Designing a minibinder for a bacterial BD-FAE-like domain

A surface made of β-strands and neighboring helices poses a double chemical problem. Exposed backbone groups need hydrogen-bond partners in the right geometry, while nonpolar side chains need a shape that covers them without crowding. The site considered here, on a bacterial BD-FAE-like domain-containing protein, presented both demands to an 80-residue minibinder. All structures and changes in binding described below came from computation, not experiment.

Target sequence: MSYDIKVEDVEYIRHAGAPLLARLYRPQGTGPFPIMVELHGGAWCRSDRLADKVIHEPLARSGVIVAAPDWRQPPVAPYPASFQDIHYAIRWLKARANDLGSRPDMVGSMGN

Starting binder: DNELYTVYIKEESKDGVRDFTITATGEVGMLFLRKLLQVLVDNNPDPDAIYDIIIHVENRPPIPFKLSKPILEEILKRLQ

Predicted complex (target, then binder):
């Protein structure tokens, strides 16, 4: 089954007035769809349109909500800021899973 | 149903190596694995690509698989 997708950027946290975004690749259709959190470097959610075409969009067309959060990295903030942001992004997505067409127990992650 | 699945994937091809780690609870991890593998084989033109996969379910021994691209494609077709 192949789904149409919508791509949107959403704010998941704000630090000292600076938002951090997550790019969502959302299959359009009857769910529930699992959420895969893509943990692939901090600025990745907007920086590489070829990666969007090769990984994120095909996964979303197959019926997976792909979430690619941005997070703080040095020199902006030292470890453990990146871990804290990633952990918060996952919890944020679980809290909104039903509204996104998923379920809280259908959230997982993928990294390098 | 609450068991943590950790799946390691390595794709080796003439263009190099790509590594992925999937973490999910329950059968969602296996669903992610199937969908990711389908994307990888569809987007890698190297017919000689090799896929090393390790499936680790919490509190169970890890299970390794080493599959050629044609064999992996056949497995994915049968799981459709």
């Amino acid at each position: 089954m192949s789904y149409d997708i919508k791509v949107e950027d959403v704010e998941y946290i704000r630090h000292a007035g600076a938002p951090l975004l997550a790019r969502l690749y959302r299959p359009q259709g009857t769910g529930p769809f699992p959420i895969m959190v893509e943990l692939h470097g901090g600025a990745w959610c907007r920086s590489d349109r070829l990666a969007d075409k090769v990984i994120h969009e095909p996964l979303a067309r197959s019926g997976v909500i792909v979430a690619a959060p941005d997070w703080r990295q040095p020199p902006v903030a030292p470890y453990p800021a990146s871990f804290q942001d990633i952990h918060y992004a996952i919890r944020w997505l679980k809290a909104r899973a039903n509204d996104l067409g998923s379920r809280p127990d259908m959230v997982g992650s993928m990294g390098n | 149903d609450n068991e943590l699945y950790t799946v390691y994937i390595k794709e080796e091809s003439k263009d190099g190596v790509r590594d992925f780690t999937i973490t999910a609870t329950g059968e969602v991890g296996m669903l992610f694995l199937r969908k990711l593998l389908q994307v990888l084989v569809d987007n890698n033109p190297d017919p000689d690509a090799i896929y090393d996969i390790i499936i680790h379910v919490e509190n169970r021994p890890p299970i390794p698989f080493k599959l050629s691209k044609p064999i992996l494609e056949e497995i994915l077709k049968r799981l459709q």

In the starting model, the binder's second strand paired with the target, with backbone hydrogen bonds from binder Thr21 and Thr23 to target Gly111 and Ser109, respectively. The binder's first helix lay across a mostly nonpolar surface running from target Pro34 to Pro58 and Leu59. Each design was made from the best one so far, called the incumbent, and compared with it.

1. F20K+L31I gave a higher predicted affinity and became the incumbent. On the binder's strand, Lys20 lay against target Met110 as Phe20 had, which lysine's hydrocarbon stem permits. On the helix, Ile31 only grazed target Pro34, where Leu31 had packed. These contacts did not explain the gain, and neither change could be credited alone.

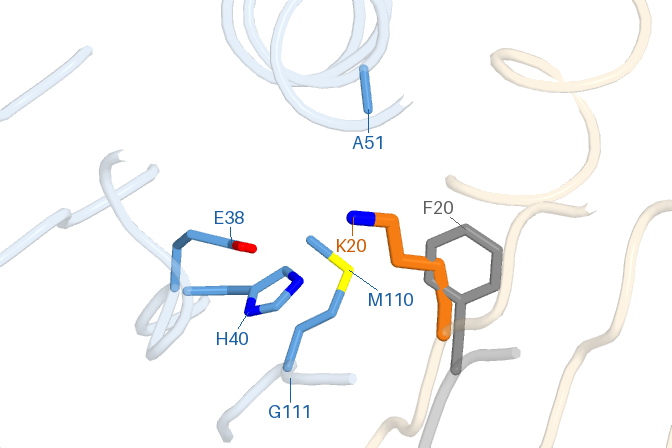
F20K, with the old side chain in gray, the new one in orange, and target residues including Glu38 and Met110 in blue. Each close-up shows one of several predicted models, with close polar atoms joined by dashes; the discussion ignores those that don't recur across predictions.

2. D19L+F32Y was far less likely to bind, by the model, and no reliable complex emerged. Binder Asp19 had only brushed target Gly111 and Asn112, but Phe32, on the helix, had nestled among target Pro34, Ile35, Met36, Val64 and Gly108. Burying tyrosine's hydroxyl in that nonpolar pocket was plausibly costly, although the other change may have contributed.

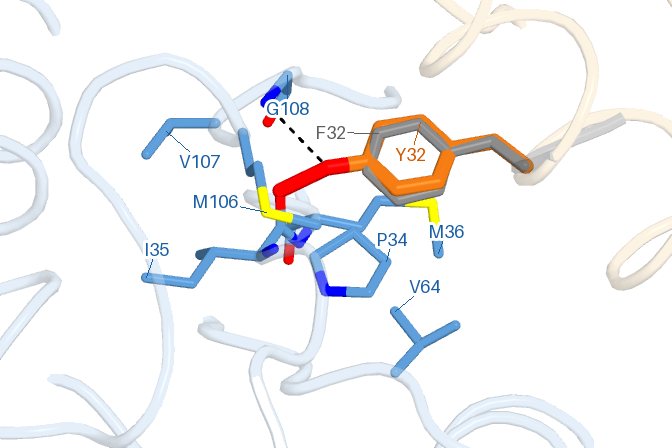
F32Y beside target Pro34, Ile35, Met36, Val64 and Gly108.

3. With I22F+V39I, predicted affinity was much lower. Binder Phe22 reached from the strand to target Met36 and Met110, while Ile39 kept the valine's contacts with target Ile55, Pro58 and Leu59. Binder Lys20 gained a salt bridge to target Glu38, but Phe32 lost target Ile35 and Gly108. The added bulk may have unseated Phe32 from part of its pocket.

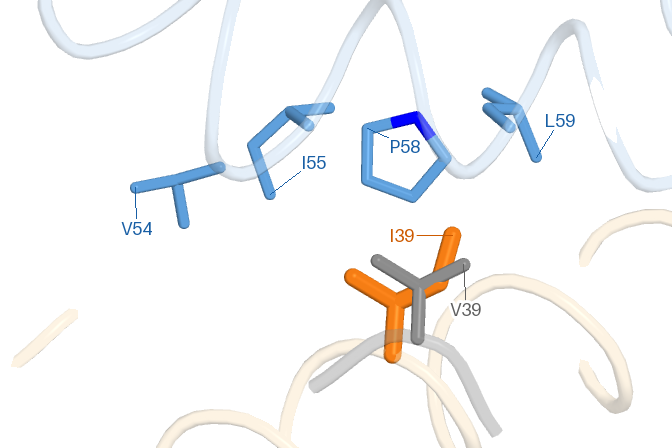
V39I beside target Ile55, Pro58 and Leu59.

4. T23S+F32A lowered predicted affinity sharply. Binder Ser23 retained the backbone hydrogen bond to target Ser109, whereas Ala32 touched only Met36 of the target's pocket. Binder Lys20 and Leu36 also lost target Met110, though Lys20 paired with target Glu38. The likeliest cause was that a methyl group could not fill the space left by an aromatic ring.

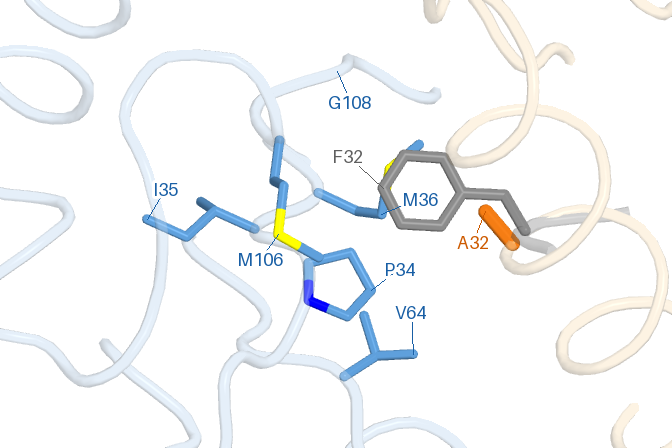
F32A beside target Pro34, Ile35, Met36 and Val64.

5. The model rated T21S+A24V far less likely to bind and could not place it with confidence. Both changes lay on the pairing strand, where binder Thr21 had bonded to target Gly111 and Ala24 had just touched target Gly108. Serine favors strands less than threonine does, and valine needs more room than alanine, so either could have disturbed the pairing.

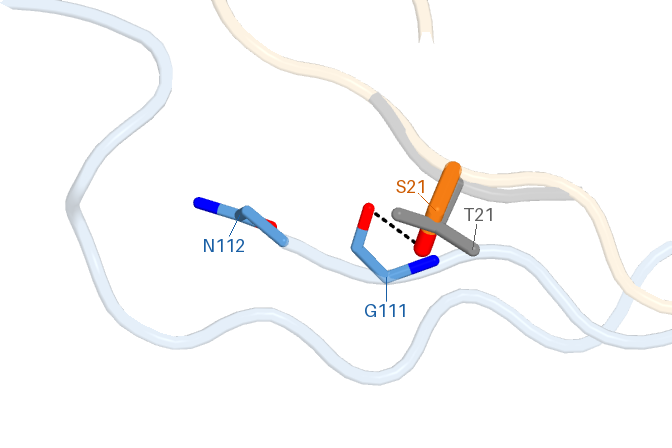
T21S beside target Gly111 and Asn112.

6. Predicted affinity rose with V28L+L33A, which was carried forward. On the binder's helix, Val28 had packed only against target Met106, while the longer Leu28 also reached target Pro34 and Val107. Binder position 33 made no lasting contact either way. Binder Lys20 now formed a salt bridge with target Glu38, and Ile22 settled against target Met110. Broader nonpolar coverage by Leu28 was a reasonable explanation, though it was not tested alone.

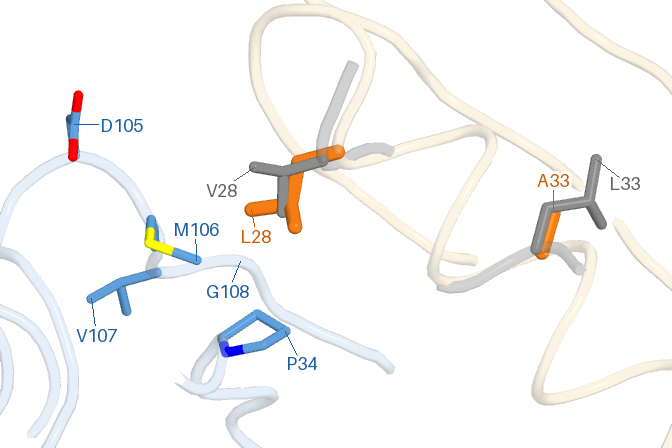
V28L+L33A, shown with target Pro34, Met106 and Val107.

7. L28F+L36I had a lower predicted affinity than the incumbent. Binder Phe28 kept target Pro34 and Met106 but lost Val107. Further along the helix, Ile36 still touched target Met110 but exchanged target Ile55 for Leu59, which binder Lys35 also reached. Both replacements were hydrophobic, so the loss probably reflected shape: a flat ring or a β-branched chain fills space differently from leucine.

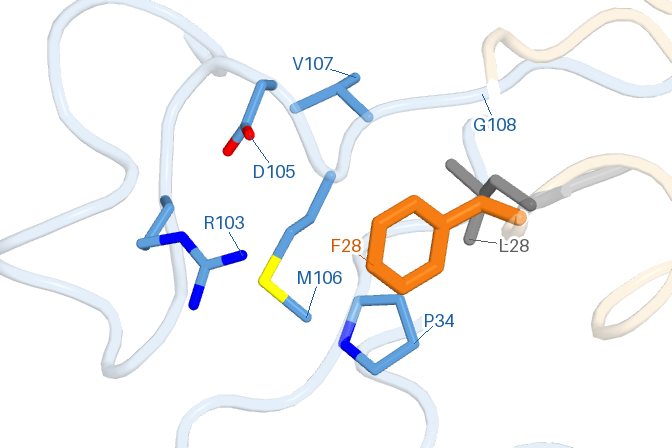
L28F beside target Pro34, Met106 and Val107.

8. R18L+T21Y left predicted affinity about the same, and the incumbent stayed. Binder position 18, on the strand, made only glancing contact in either form. Tyr21 preserved the backbone bond to target Gly111 and added packing against target Asn112, while binder Asn43 lost target Val54. Position 21 seemed to have room for a large side chain, as expected if its main contribution came through the backbone.

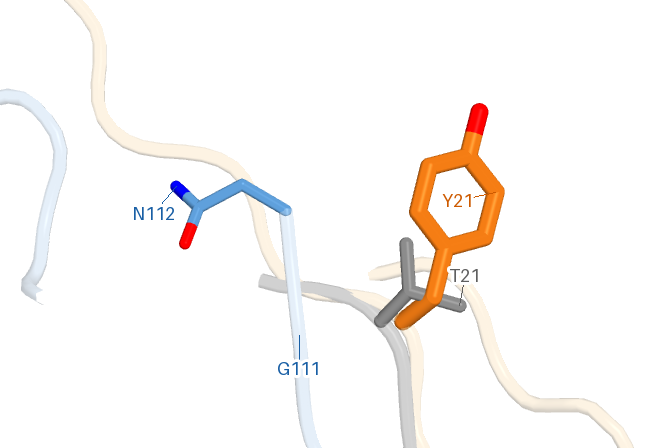
T21Y beside target Gly111 and Asn112.

9. T21S+A24Q brought a large drop in predicted affinity. Binder Ser21 still bonded to target Gly111, and Gln24 added a hydrogen bond to the backbone of target Val107. However, binder Leu28 lost Val107, and Phe32 lost target Val64. The longer side chain at 24 may have bought its polar contact at the expense of helix packing, although Ser21 remained a suspect.

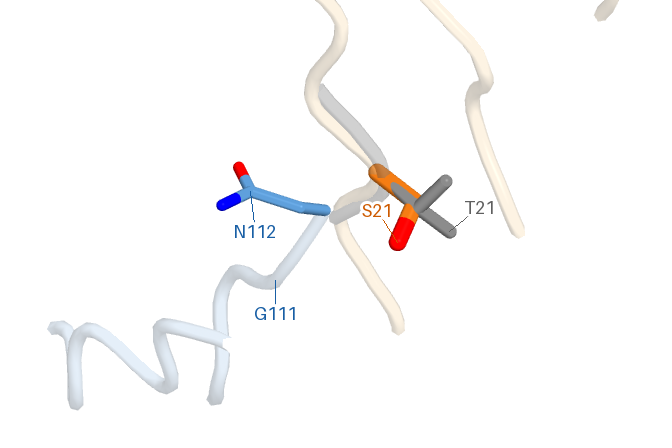
T21S near target Gly111 and Asn112.

10. A24R+N43T was also much less likely to bind, by the model. Binder Arg24 bonded to the backbone of target Asp105 and Val107 and lay against Gly108. On the helix, Thr43 touched target Val54 as Asn43 had. Again binder Leu28 lost target Val107 and Phe32 lost target Val64. The same losses, now with Thr21 intact, strengthened the inference that position 24 needed to stay small.

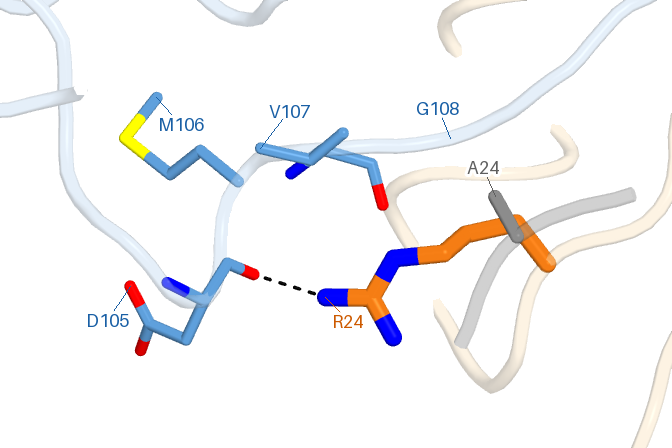
A24R beside target Asp105, Val107 and Gly108.

11. For K20D+F32R, predicted affinity fell steeply, and the binder adopted a different pose. Binder Lys20 had paired with target Glu38, packed against Met110 and hydrogen-bonded to Asn112, while Phe32 had filled the nonpolar pocket. Neither replacement held a lasting contact. Keeping the old pose would have put an acid near an acid and buried a charge, both presumably unfavorable.

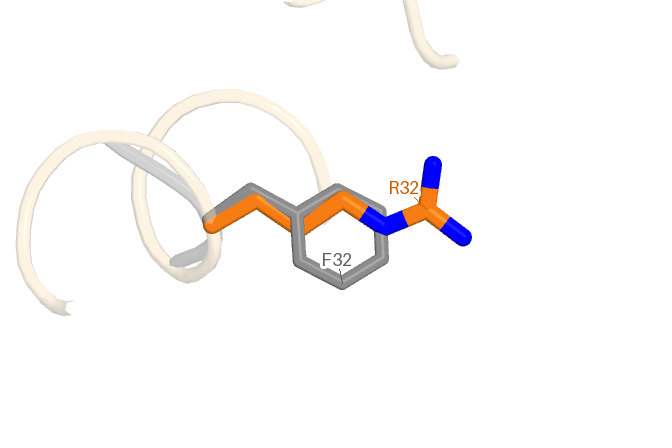
F32R, with the old binder laid onto the new pose and no target residue near enough to be drawn.

12. K20E+T21L was less likely to bind in the model. Binder Leu21 maintained the backbone bond to target Gly111. Glu20 still lay against target Met110, but it lost the hydrogen bond to target Asn112 and put a negative charge beside target Glu38. Replacing attraction with repulsion was the more evident explanation.

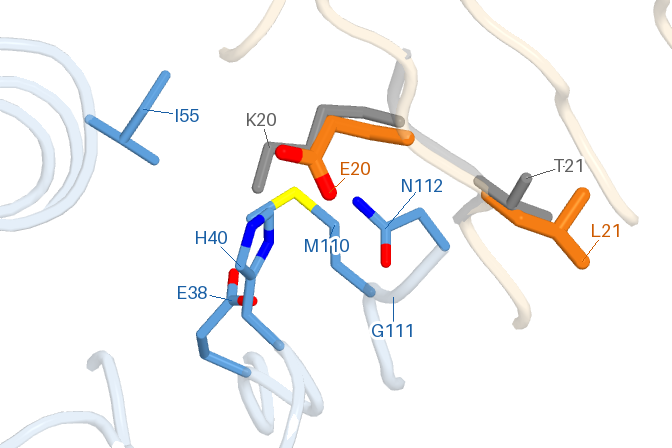
K20E+T21L beside target Glu38, Met110, Gly111 and Asn112.

13. A24E+L28F yielded a far lower predicted affinity and no dependable pose. The incumbent had placed binder Ala24 by target Gly108 and Leu28 against target Pro34, Met106 and Val107. Phe28 had been accommodated, imperfectly, in design 7, so suspicion fell on the larger, charged residue at 24, or on the two changes crowding the same corner.

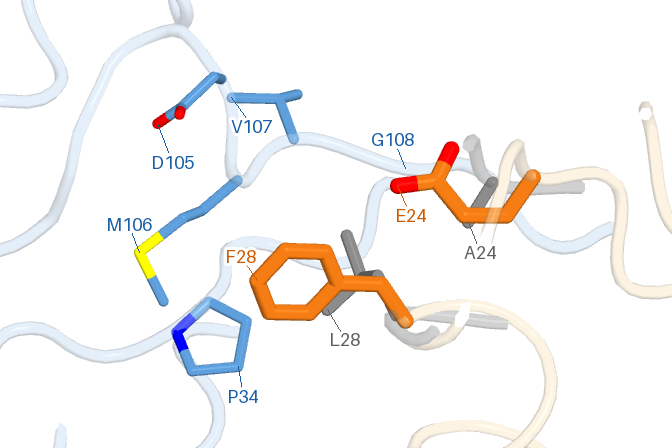
A24E+L28F, shown with target Pro34, Met106, Val107 and Gly108.

14. Predicted affinity declined with K20M+I22L. Both new strand residues packed against target Met110, as their predecessors had, but binder Met20 could not reproduce lysine's polar contacts with target Glu38 and Asn112. That loss may have mattered, as may the removal of a strand-favoring β-branched residue at 22.

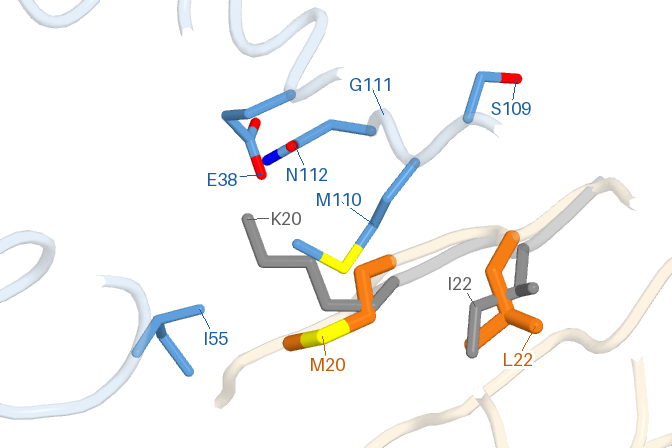
K20M+I22L beside target Glu38, Met110 and Asn112.

15. By the model, K20E+K35S was far less likely to bind. Binder Glu20 again sat near target Glu38, this time with a hydrogen bond to target His40. On the helix, Lys35 had bonded to the backbone of target Ser62 and packed against Val64, whereas the short Ser35 scarcely reached them. Binder Arg18 gained target Ile55, and Asn43 lost target Val54. The drop exceeded that of design 12, suggesting that the reach of Lys35 mattered too.

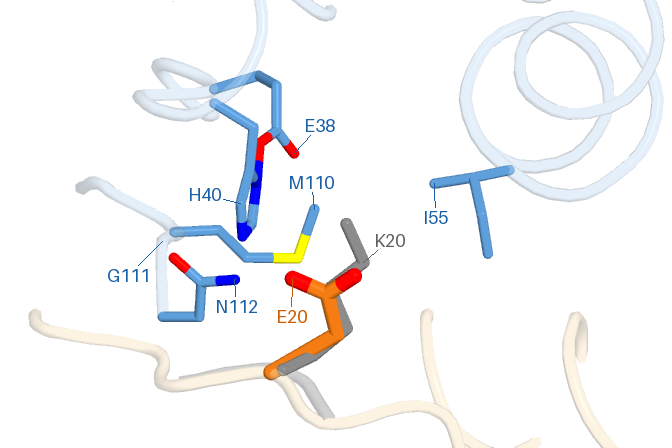
K20E beside target Glu38, His40 and Met110.

16. D19N+K20F made little difference to predicted affinity and was not kept. Binder Asn19 skimmed target Gly111 and Asn112 as aspartate had. Phe20 gave up the polar contacts with target Glu38 and Asn112 but packed against Ile55 as well as Met110. The salt bridge thus appeared dispensable when extra nonpolar contact replaced it, something Met20 had not supplied.

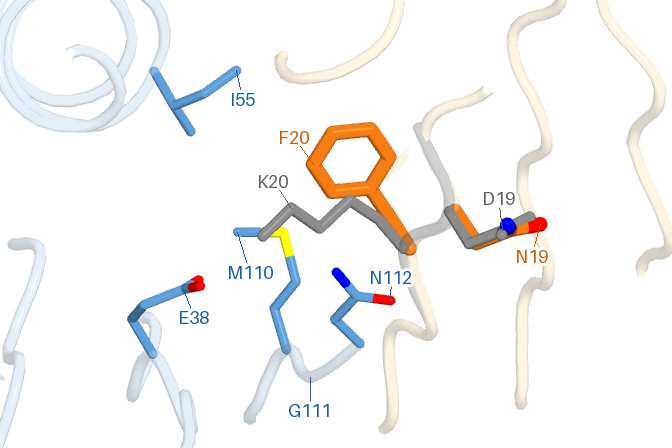
D19N+K20F beside target Glu38, Ile55, Met110 and Asn112.

17. R18K+V39I reduced predicted affinity. Binder Lys18 lost arginine's faint contact with target Val54 and Ile55, while Ile39 covered target Pro58 and Leu59 as valine had. Binder Lys35 gained target Leu59, and Asn43 bonded to the backbone of target Val54. The contacts offered no clear reason for the decline, though both designs containing Ile39 had fared worse.

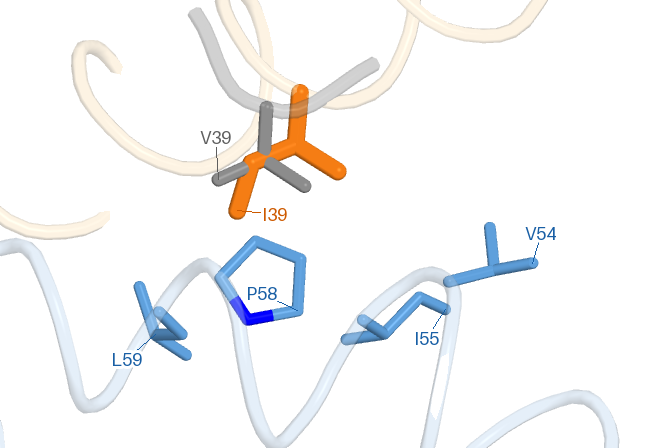
V39I near target Val54, Ile55, Pro58 and Leu59.

18. N43L+D52E was more likely to bind, by the model, and replaced the incumbent. On the binder's helix, Asn43 had touched only target Val54, whereas Leu43 covered both Val54 and Ile55. Binder position 52, on the third strand, had no persistent target contact before or after. The gain probably came from matching nonpolar target residues with a nonpolar side chain, though an indirect effect of Glu52 was not excluded.

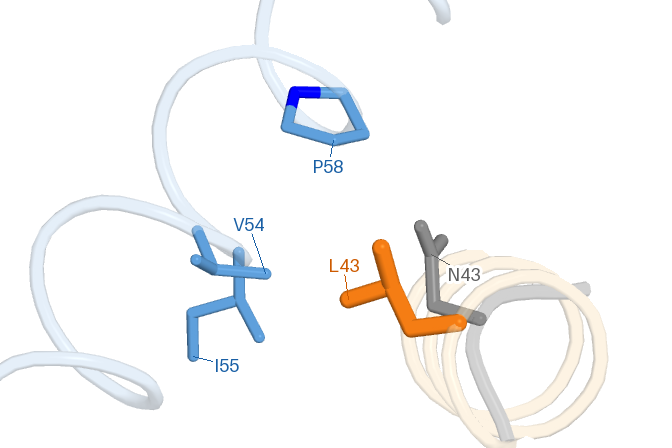
N43L beside target Val54, Ile55 and Pro58.

19. With L28Q+L43I, predicted affinity was lower. Binder Gln28 kept target Met106 but lost Pro34 and Val107, and Ile43 kept target Val54 but lost Ile55. Each change gave back coverage that a leucine had added, suggesting that both nonpolar character and reach counted at these helix positions.

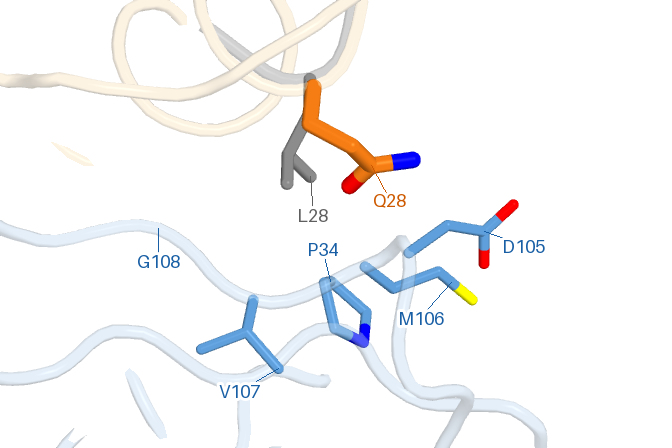
L28Q beside target Pro34, Met106 and Val107.

The best design overall was design 18, which carried F20K+V28L+L31I+L33A+N43L+D52E. Its predicted affinity was far higher than that of the starting binder, and its interface was modelled with confidence.

Final binder: DNELYTVYIKEESKDGVRDKTITATGELGMIFARKLLQVLVDLNPDPDAIYEIIIHVENRPPIPFKLSKPILEEILKRLQ

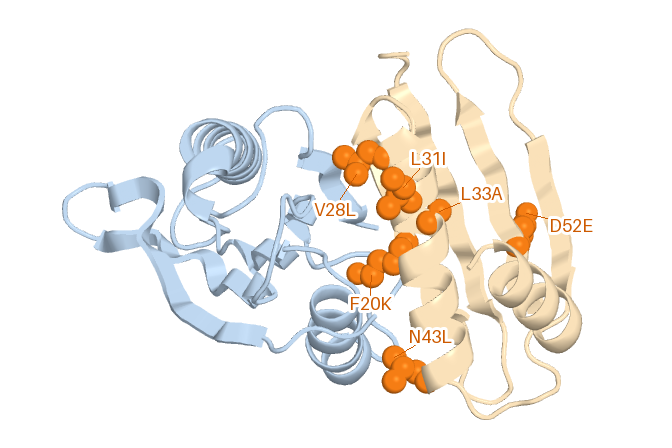
The final complex, with the target in pale blue, the binder in pale orange, and side chains that differ from the start as orange spheres.

Because changes came in pairs, the preferences at single positions remained inferences. On the binder's strand, the predictions favored backbone pairing from positions 21 and 23 to target Gly111 and Ser109, with Ile22 against target Met110 and a small alanine at 24. Position 20 suited lysine, which paired with target Glu38, or phenylalanine, which offered extra packing instead.

On the binder's helix, they favored closely fitted nonpolar side chains: Phe32 in the pocket around target Pro34, Met36 and Val64; Leu28 against target Pro34, Met106 and Val107; Leu36 on target Met110; Val39 on target Pro58 and Leu59; and Leu43 over target Val54 and Ile55. A long lysine at 35 reached the backbone of target Ser62. The predictions argued against an acid at binder position 20, a larger residue at 24, a polar or small one at 32, added bulk at 22 or 39, and new hydrogen bonds gained at the cost of nonpolar packing.